The target was a Bet v I/major latex protein domain-containing protein from a flowering plant (Mesangiospermae).

Target sequence: MGATSITQELTCPIAAARMFKALIIEANALIPKLLPQFIKSVELVQGDGAAGSIEQVNFTEASHFKYVRHRIDELDKENFVCRYTMIEGDALGDKLESIDYEVKFDAASDGGSVCKMTSKYNTKEAFQVEEEEIKAGKEKAMAIFKVVESYLLENPQAYA

Its binding site lay along the C-terminal helix and the neighbouring loops, where hydrophobic side chains were bordered by charged and polar ones. The starting design was a helical minibinder of 63 residues.

Starting sequence: SRRMKKIILVAFLIFLAQNKDDVDAVEDFAETEEFFENLDIYGNDTTAELVEVFEEFKERRAQ

Co-folded model of the target and the binder:
């Protein structure tokens, strides 16, 4: 029963509200559209999208994983904060009980935003997460962020 | 756009990465002419071919 946390900050030329809408609120529609070779679908399997809801990401055959499930713990649309937890799925492997996530956007003075992403890896008893696994997860989160950012830059009216 | 395709393909390979060396290899691969020549296969049922090309690149890089 251990926990390891990592935080990263990303700057973005896109306003906080717009980026939060695309990356968090509308992710179920957007992410499978942008990454169809890897993500087959994102489905709401319980609830209506508010806190307490459970979403399922289904992967294509390209992935070693079949699916993951996230529980939405908090969704604060006014302050651009989302907390959610990976509660089930192949990505947890043998070592992890869950991964807690927090994404928070703040407005930057130049009209863009700053995104703070925190991941907390909760291990099963007697296990520890390797630094390489944490770094790989960090890069995967950054890759998704860049895909959404680039889409919004190329499509000025999307999620405006 | 070709920029968006590059970013998507890089994200795909990052998702397959198992360690930091794999991530570094993706970054190096994304700068090669071989990678740029394969950008137009994105969106086809040829993602397995991209993975094979990348795996061969990783082997050459390690030598």
């Amino acid at each position: 029963m251990g926990a390891t946390s990592i935080t990263q900050e990303l700057t973005c030329p896109i306003a906080a509200a717009r980026m939060f809408k695309a990356l968090i609120i509308e992710a179920n529609a957007l992410i499978p559209k942008l990454l169809p070779q890897f993500i087959k679908s994102v489905e709401l399997v319980q609830g209506d999208g508010a806190a307490g809801s459970i979403e399922q990401v289904n992967f294509t055959e390209a992935s070693h994983f079949k699916y993951v499930r996230h529980r939405i713990d908090e969704l604060d649309k006014e302050n651009f904060v989302c907390r959610y937890t990976m509660i089930e799925g192949d990505a947890l492997g043998d070592k992890l009980e869950s991964i807690d996530y927090e994404v928070k956007f703040d407005a930057a003075s130049d009209g863009g935003s700053v995104c703070k992403m925190t991941s907390k890896y909760n291990t099963k008893e007697a296990f520890q997460v390797e630094e390489e696994e944490i770094k790989a997860g960090k890069e995967k989160a950054m890759a998704i962020f860049k895909v959404v950012e680039s889409y919004l830059l190329e499509n000025p009216q999307a999620y405006a | 756009s070709r920029r968006m395709k590059k970013i998507i393909l890089v994200a795909f390979l990052i998702f397959l990465a198992q360690n930091k060396d794999d991530v570094d290899a993706v970054e190096d691969f994304a700068e090669t002419e071989e990678f740029f020549e394969n950008l137009d296969i994105y969106g086809n049922d040829t993602t397995a071919e991209l993975v094979e090309v990348f795996e061969e690149f990783k082997e050459r890089r390690a030598q």

Binder helix 1 formed most of the initial interface. Its M4, I7 and I14 lay along the target helix between E139 and E154, while F12, F15 and L16 gathered around target F38. All structures and effects on binding were computed by a predictive model, and none was measured. Each mutant was compared with the template, the best design up to that point.

The first mutant combined G43->Y in binder helix 3 with T47->G in helix 4, and it came out ahead in the prediction. G43 had made no stable contact, whereas Y43 formed a backbone hydrogen bond to target Q37. Position 47 gave up a marginal contact with the same residue. The new bond may have helped, although neither mutation was tested alone. Both were carried forward.

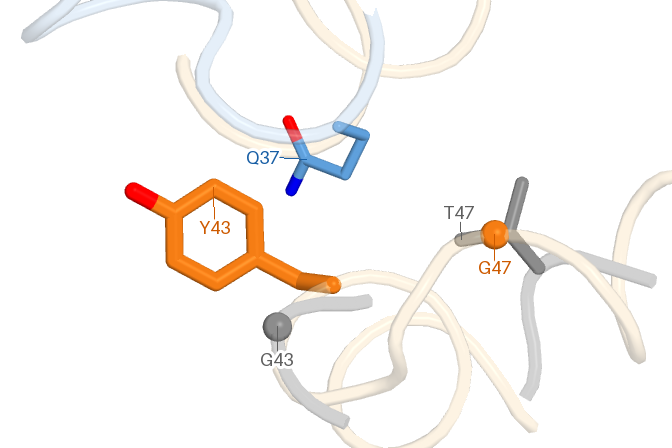
G43->Y and T47->G beside target Q37, with old side chains in gray, new ones in orange and target residues in blue. Throughout, dashed lines are the polar contacts of just the one model drawn; the discussion ignores those that don't recur across predictions.

With D45->M, in a binder loop, predicted affinity rose, and this mutant became the template. The aspartate had only grazed target Q37, but the methionine made a backbone hydrogen bond to it, as did binder Y42. Because both bonds involved the backbone, the benefit probably came from how the loop sat against Q37.

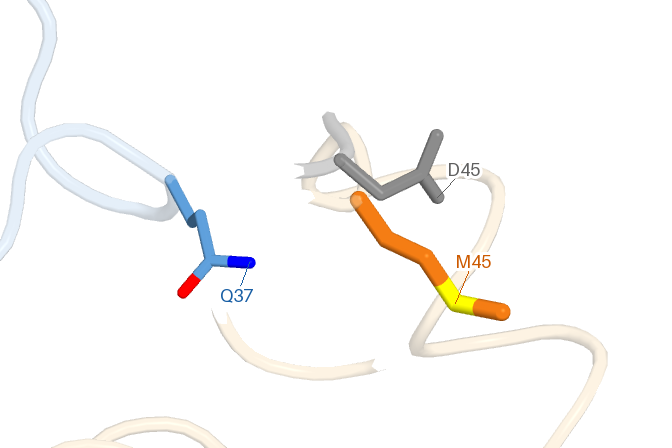
D45->M beside target Q37.

Pairing S1->H at the binder's N-terminus with M4->Y in helix 1 gave a poorer predicted binder. H1 lost the hydrogen bond that serine had made to target E154. Y4 lay against target S150, Y151 and E154, as methionine had, and binder I7 gained a contact with S150. Either the lost bond or the bulkier, more rigid ring could have been responsible, and neither mutation was kept.

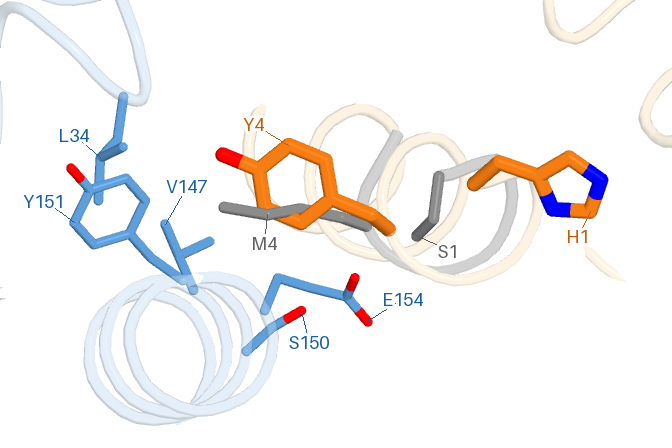
M4->Y and S1->H with target L34, V147, S150, Y151 and E154.

L16->I, at the end of helix 1, was predicted to stabilize the complex and was retained. Both isomers rested against target F38, so the differences lay elsewhere: binder Q18 now touched and hydrogen-bonded to target H64, while binder V23 lost contact with target E139. The β-branched side chain may have shifted the end of the helix enough to bring Q18 within reach.

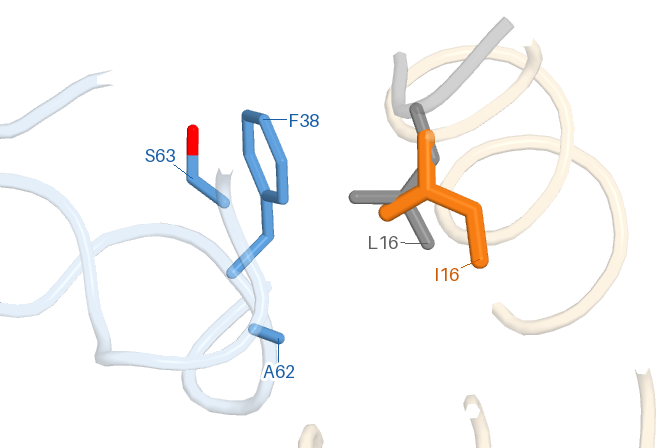
L16->I with target F38, A62 and S63.

The L50->P mutant, altered in helix 4, came out far behind in the prediction and was discarded. Leucine had only brushed target Q37, yet the effects spread widely. Binder Y42 lost its bond to Q37, V51 and Q18 lost their packing against target A62 and H64 respectively, and binder E27 approached the like-charged target E139. Proline lacks the amide hydrogen needed within a helix, so it probably distorted the scaffold that positioned these residues.

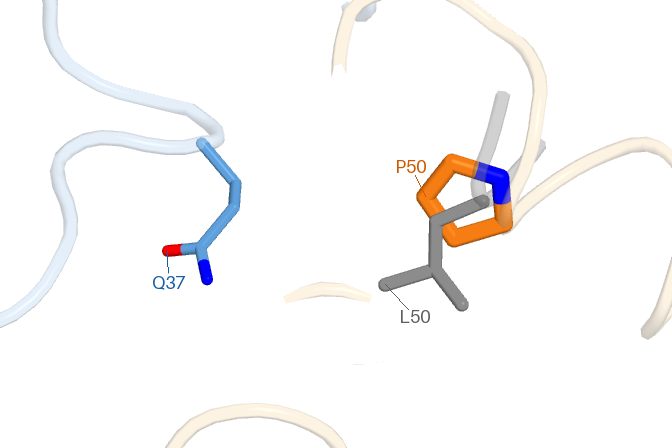
L50->P near target Q37.

Predicted affinity fell with F12->A in helix 1, and the template was unchanged. The phenyl ring had lain against target Q37, F38 and A62, whereas alanine scarcely reached L35 and Q37. A large side chain appeared necessary to span the two target loops.

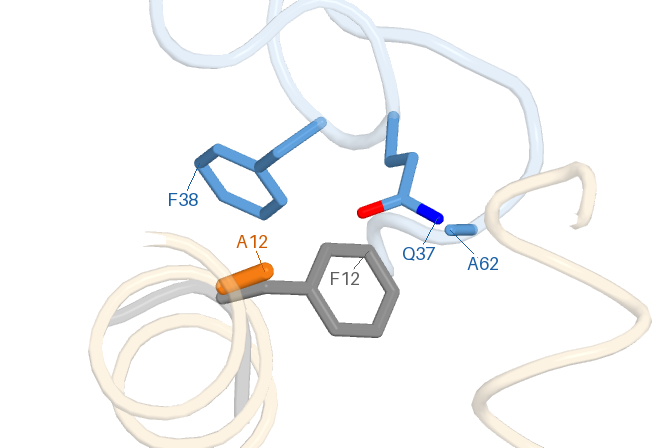
F12->A with target Q37, F38 and A62.

L9->T, also in helix 1, left predicted affinity about the same and was not adopted. Leucine had made a glancing contact with target Q37, and threonine made no lasting one. This position evidently contributed little to the interface.

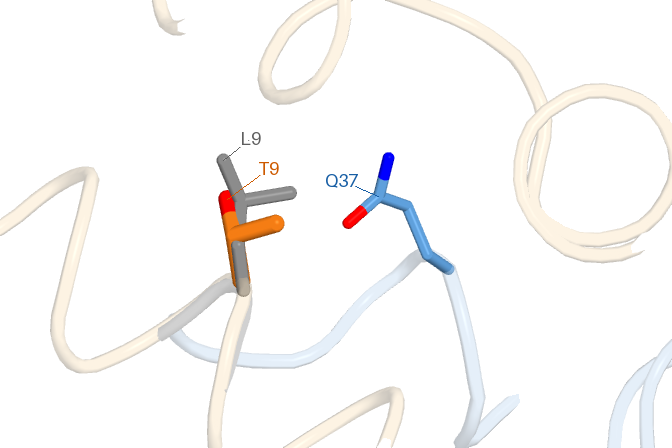
L9->T near target Q37.

By the model, the helix 1 mutant F15->G was less likely to bind. Phenylalanine had fitted against target F38, K140 and I144, while glycine kept only faint contact with the first two, and binder E27 drew near the like charge of target E139. The loss of buried nonpolar surface, perhaps with glycine's low helix propensity, was the likely cause. The mutation was dropped.

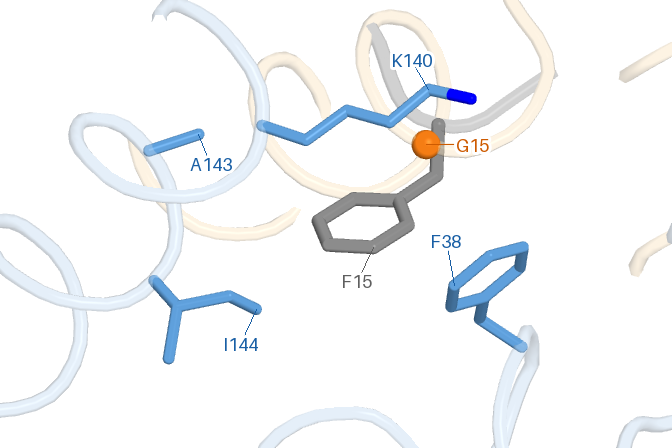
F15->G with target F38, K140, A143 and I144.

Together, R3->N and A11->N in helix 1 were predicted to destabilize the complex greatly, and neither was kept. In the template, R3 had only skimmed target E154, whereas A11 sat against target A143. The mutant could not be placed on the target with confidence, so its contacts could not be interpreted. A larger, polar amide in a close nonpolar contact made position 11 the likelier cause, although this pair could not establish that.

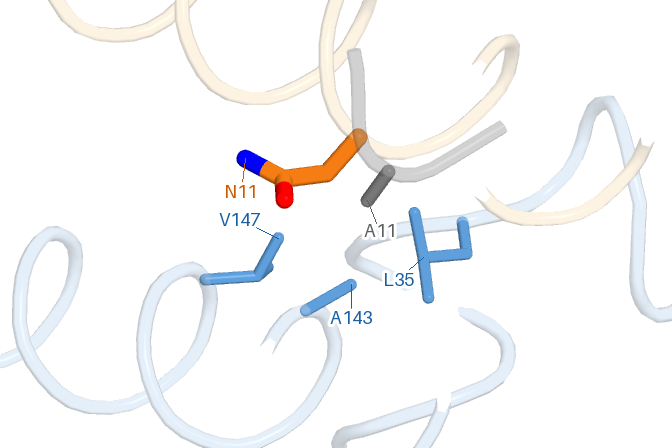
A11->N with target L35, A143 and V147.

K20->Y, in helix 2, produced a poorer predicted binder and was set aside. Tyrosine preserved the backbone hydrogen bond to target E132 and added a contact with target K135, so the contacts did not account for the decline.

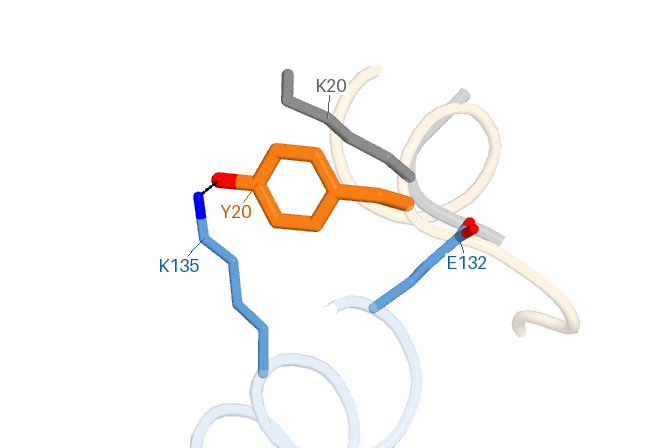
K20->Y with target E132 and K135.

With I8->W in helix 1, predicted affinity fell sharply, and the template stood. Isoleucine had rested on target V147. Tryptophan instead lay against target L35 and Q37 and hydrogen-bonded to the backbone of L34. Binder I7, A17 and K20 gained contacts, but M4 lost target V147, and both Y42 and M45 lost their backbone bonds to Q37. The bulky indole may have crowded Q37 away from these partners, costing more than its own contacts supplied.

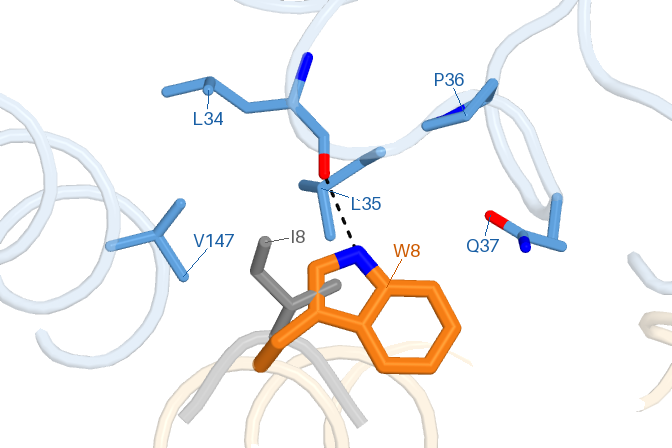
I8->W with target L34, L35, P36, Q37 and V147.

The helix 1 mutant F15->L came out ahead in the prediction and became the template. Leucine maintained the contacts with target F38, K140 and I144, and binder I7 gained one with target S150. Taken with the glycine mutant, this suggested that position 15 needed a substantial hydrophobic side chain, but that a branched aliphatic group fitted the space better than a flat ring.

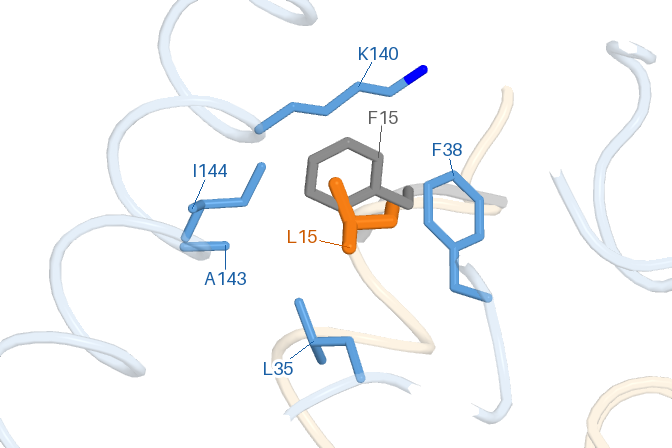
F15->L with target L35, F38, K140, A143 and I144.

R3->K in helix 1 and Q18->R in the following loop together made no appreciable difference to predicted affinity. K3 remained at the fringe, near target E154. R18 still lay against target H64 but lacked glutamine's hydrogen bond, suggesting that this bond was dispensable unless the two mutations offset each other. Neither was carried forward.

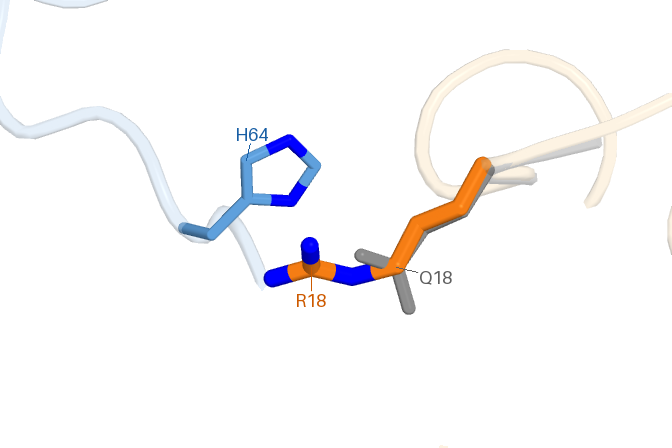
Q18->R beside target H64.

The combination of I16->Y in helix 1 and V23->L in helix 2 was more likely to bind, by the model, and both entered the template. Position 16 exchanged its contact with target F38 for packing and a backbone hydrogen bond with target H64. L23 lightly touched target A136 and E139, where valine had no stable contact, and binder I7 lost target S150. An aromatic ring against histidine offered a plausible explanation, but a contribution from L23 could not be excluded.

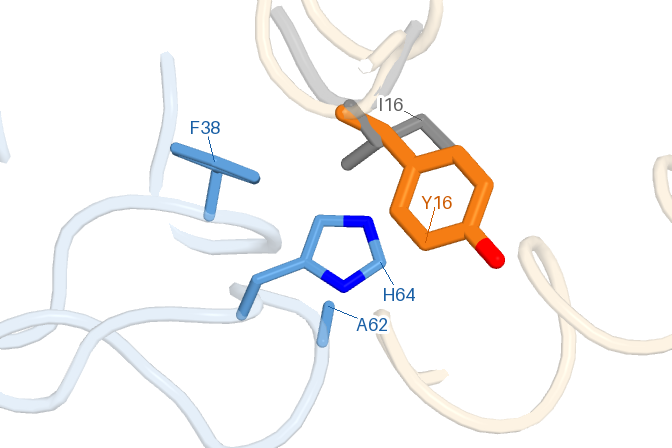
I16->Y with target F38, A62 and H64.

The R3->H mutant was level with the template in the prediction and was not retained. Like arginine, histidine made only marginal contact with target S150 and E154. This tolerance near the start of helix 1 strengthened the inference that A11->N had driven the earlier double mutant's decline.

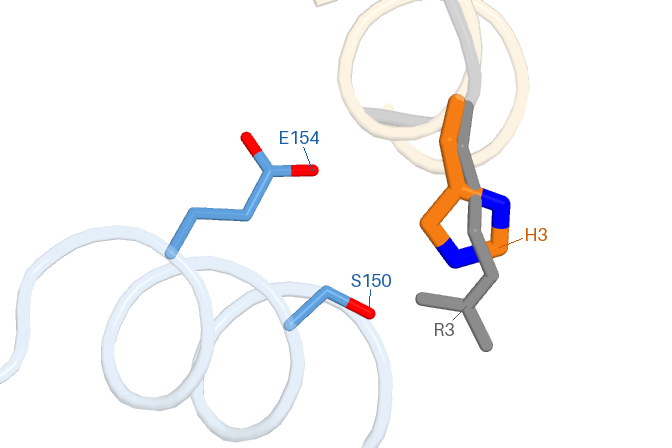
R3->H with target S150 and E154.

Predicted affinity held steady with the charge reversal K20->E in helix 2. Glutamate still lay against target E132 and gained packing and a salt bridge with target K135, but it lost the backbone hydrogen bond to E132. These changes may have cancelled, particularly as exposed salt bridges often contribute little. The template kept lysine.

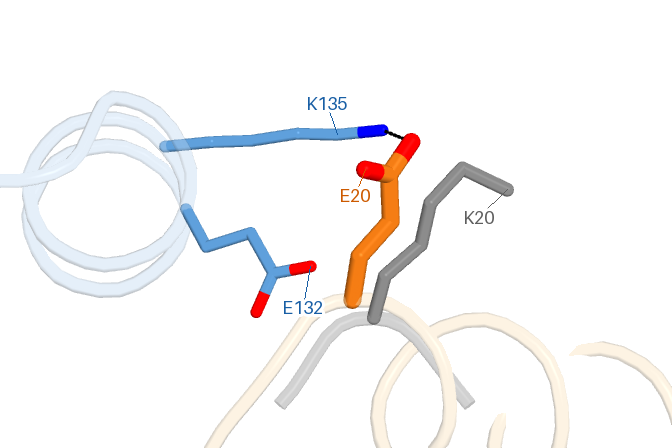
K20->E with target E132 and K135.

Y16->F, at the end of helix 1, gave a comparable predicted binder, so tyrosine stayed. Phenylalanine reproduced both the packing and the backbone hydrogen bond with target H64, implying that the tyrosine hydroxyl added little.

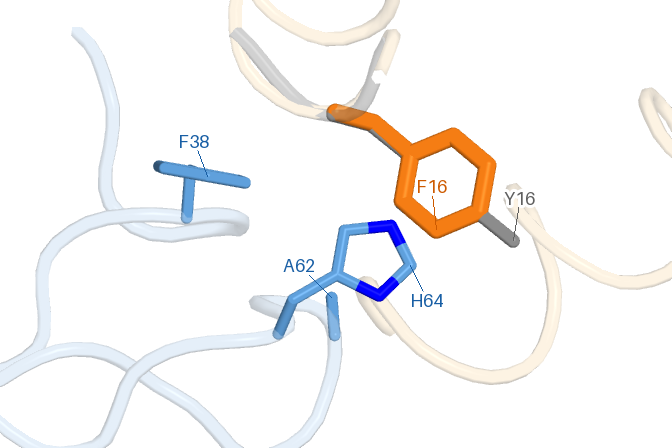
Y16->F with target F38, A62 and H64.

A11->M, in the middle of helix 1, was predicted to destabilize the complex severely and was rejected. Alanine had contacted only target A143, whereas methionine also reached L35, I144 and V147. Despite these additional nonpolar contacts, the longer side chain probably hindered the close approach of the two helices. A size limit would also fit the result for the mutant containing A11->N.

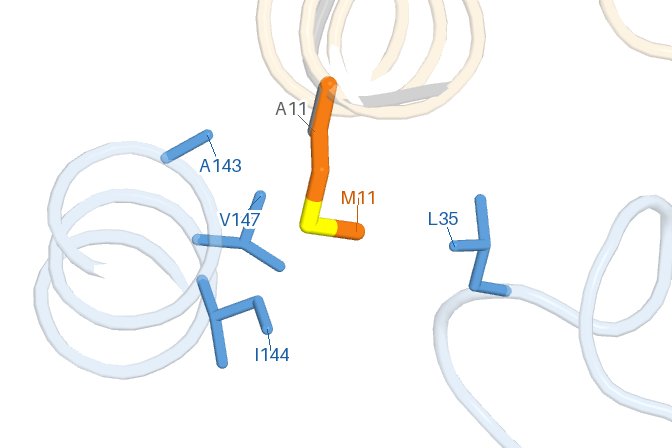
A11->M with target L35, A143, I144 and V147.

The best design overall carried F15->L, L16->Y, V23->L, G43->Y, D45->M and T47->G relative to the start, and it came out far ahead of the starting design, with a confidently predicted interface.

Final sequence: SRRMKKIILVAFLILYAQNKDDLDAVEDFAETEEFFENLDIYYNMTGAELVEVFEEFKERRAQ

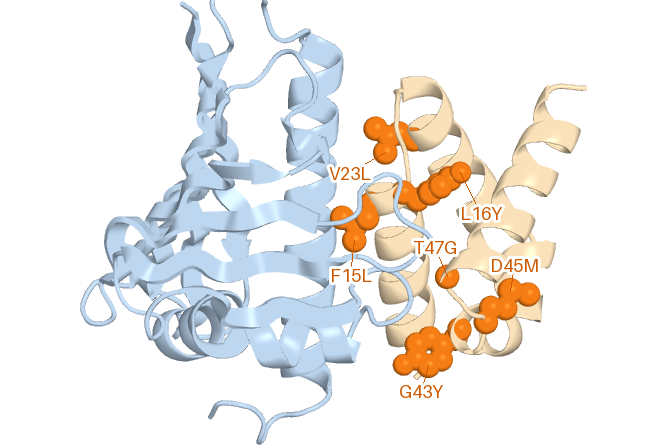
The final complex, with the target in pale blue, the binder in pale orange and side chains that differ from the start as orange spheres.

Against this target, the predictions favored a helix with a hydrophobic face closely matched in size to the site. Binder M4, I7 and I8 surrounded target V147, and I14 lay against E139, K140 and A143. Position 11 did best with a small side chain opposite target A143, position 12 with a large ring across Q37, F38 and A62, and position 15 with leucine against F38, K140 and I144. Either tyrosine or phenylalanine served at position 16, beside target H64. Hydrogen bonds framed this core, from binder S1 to target E154 and, through the backbone, from A17 to K140, from K20 to E132, and from Y42, Y43 and M45 to Q37.

The peripheral binder positions 3 and 9 tolerated change, and position 20 accepted either charge but not tyrosine. The predictions disfavored added bulk at positions 8 and 11, truncation at 12 and 15, and proline within helix 4. Extra contacts alone did not raise predicted affinity, and the favored designs preserved both the close fit of helix 1 and the backbone bonds to target Q37.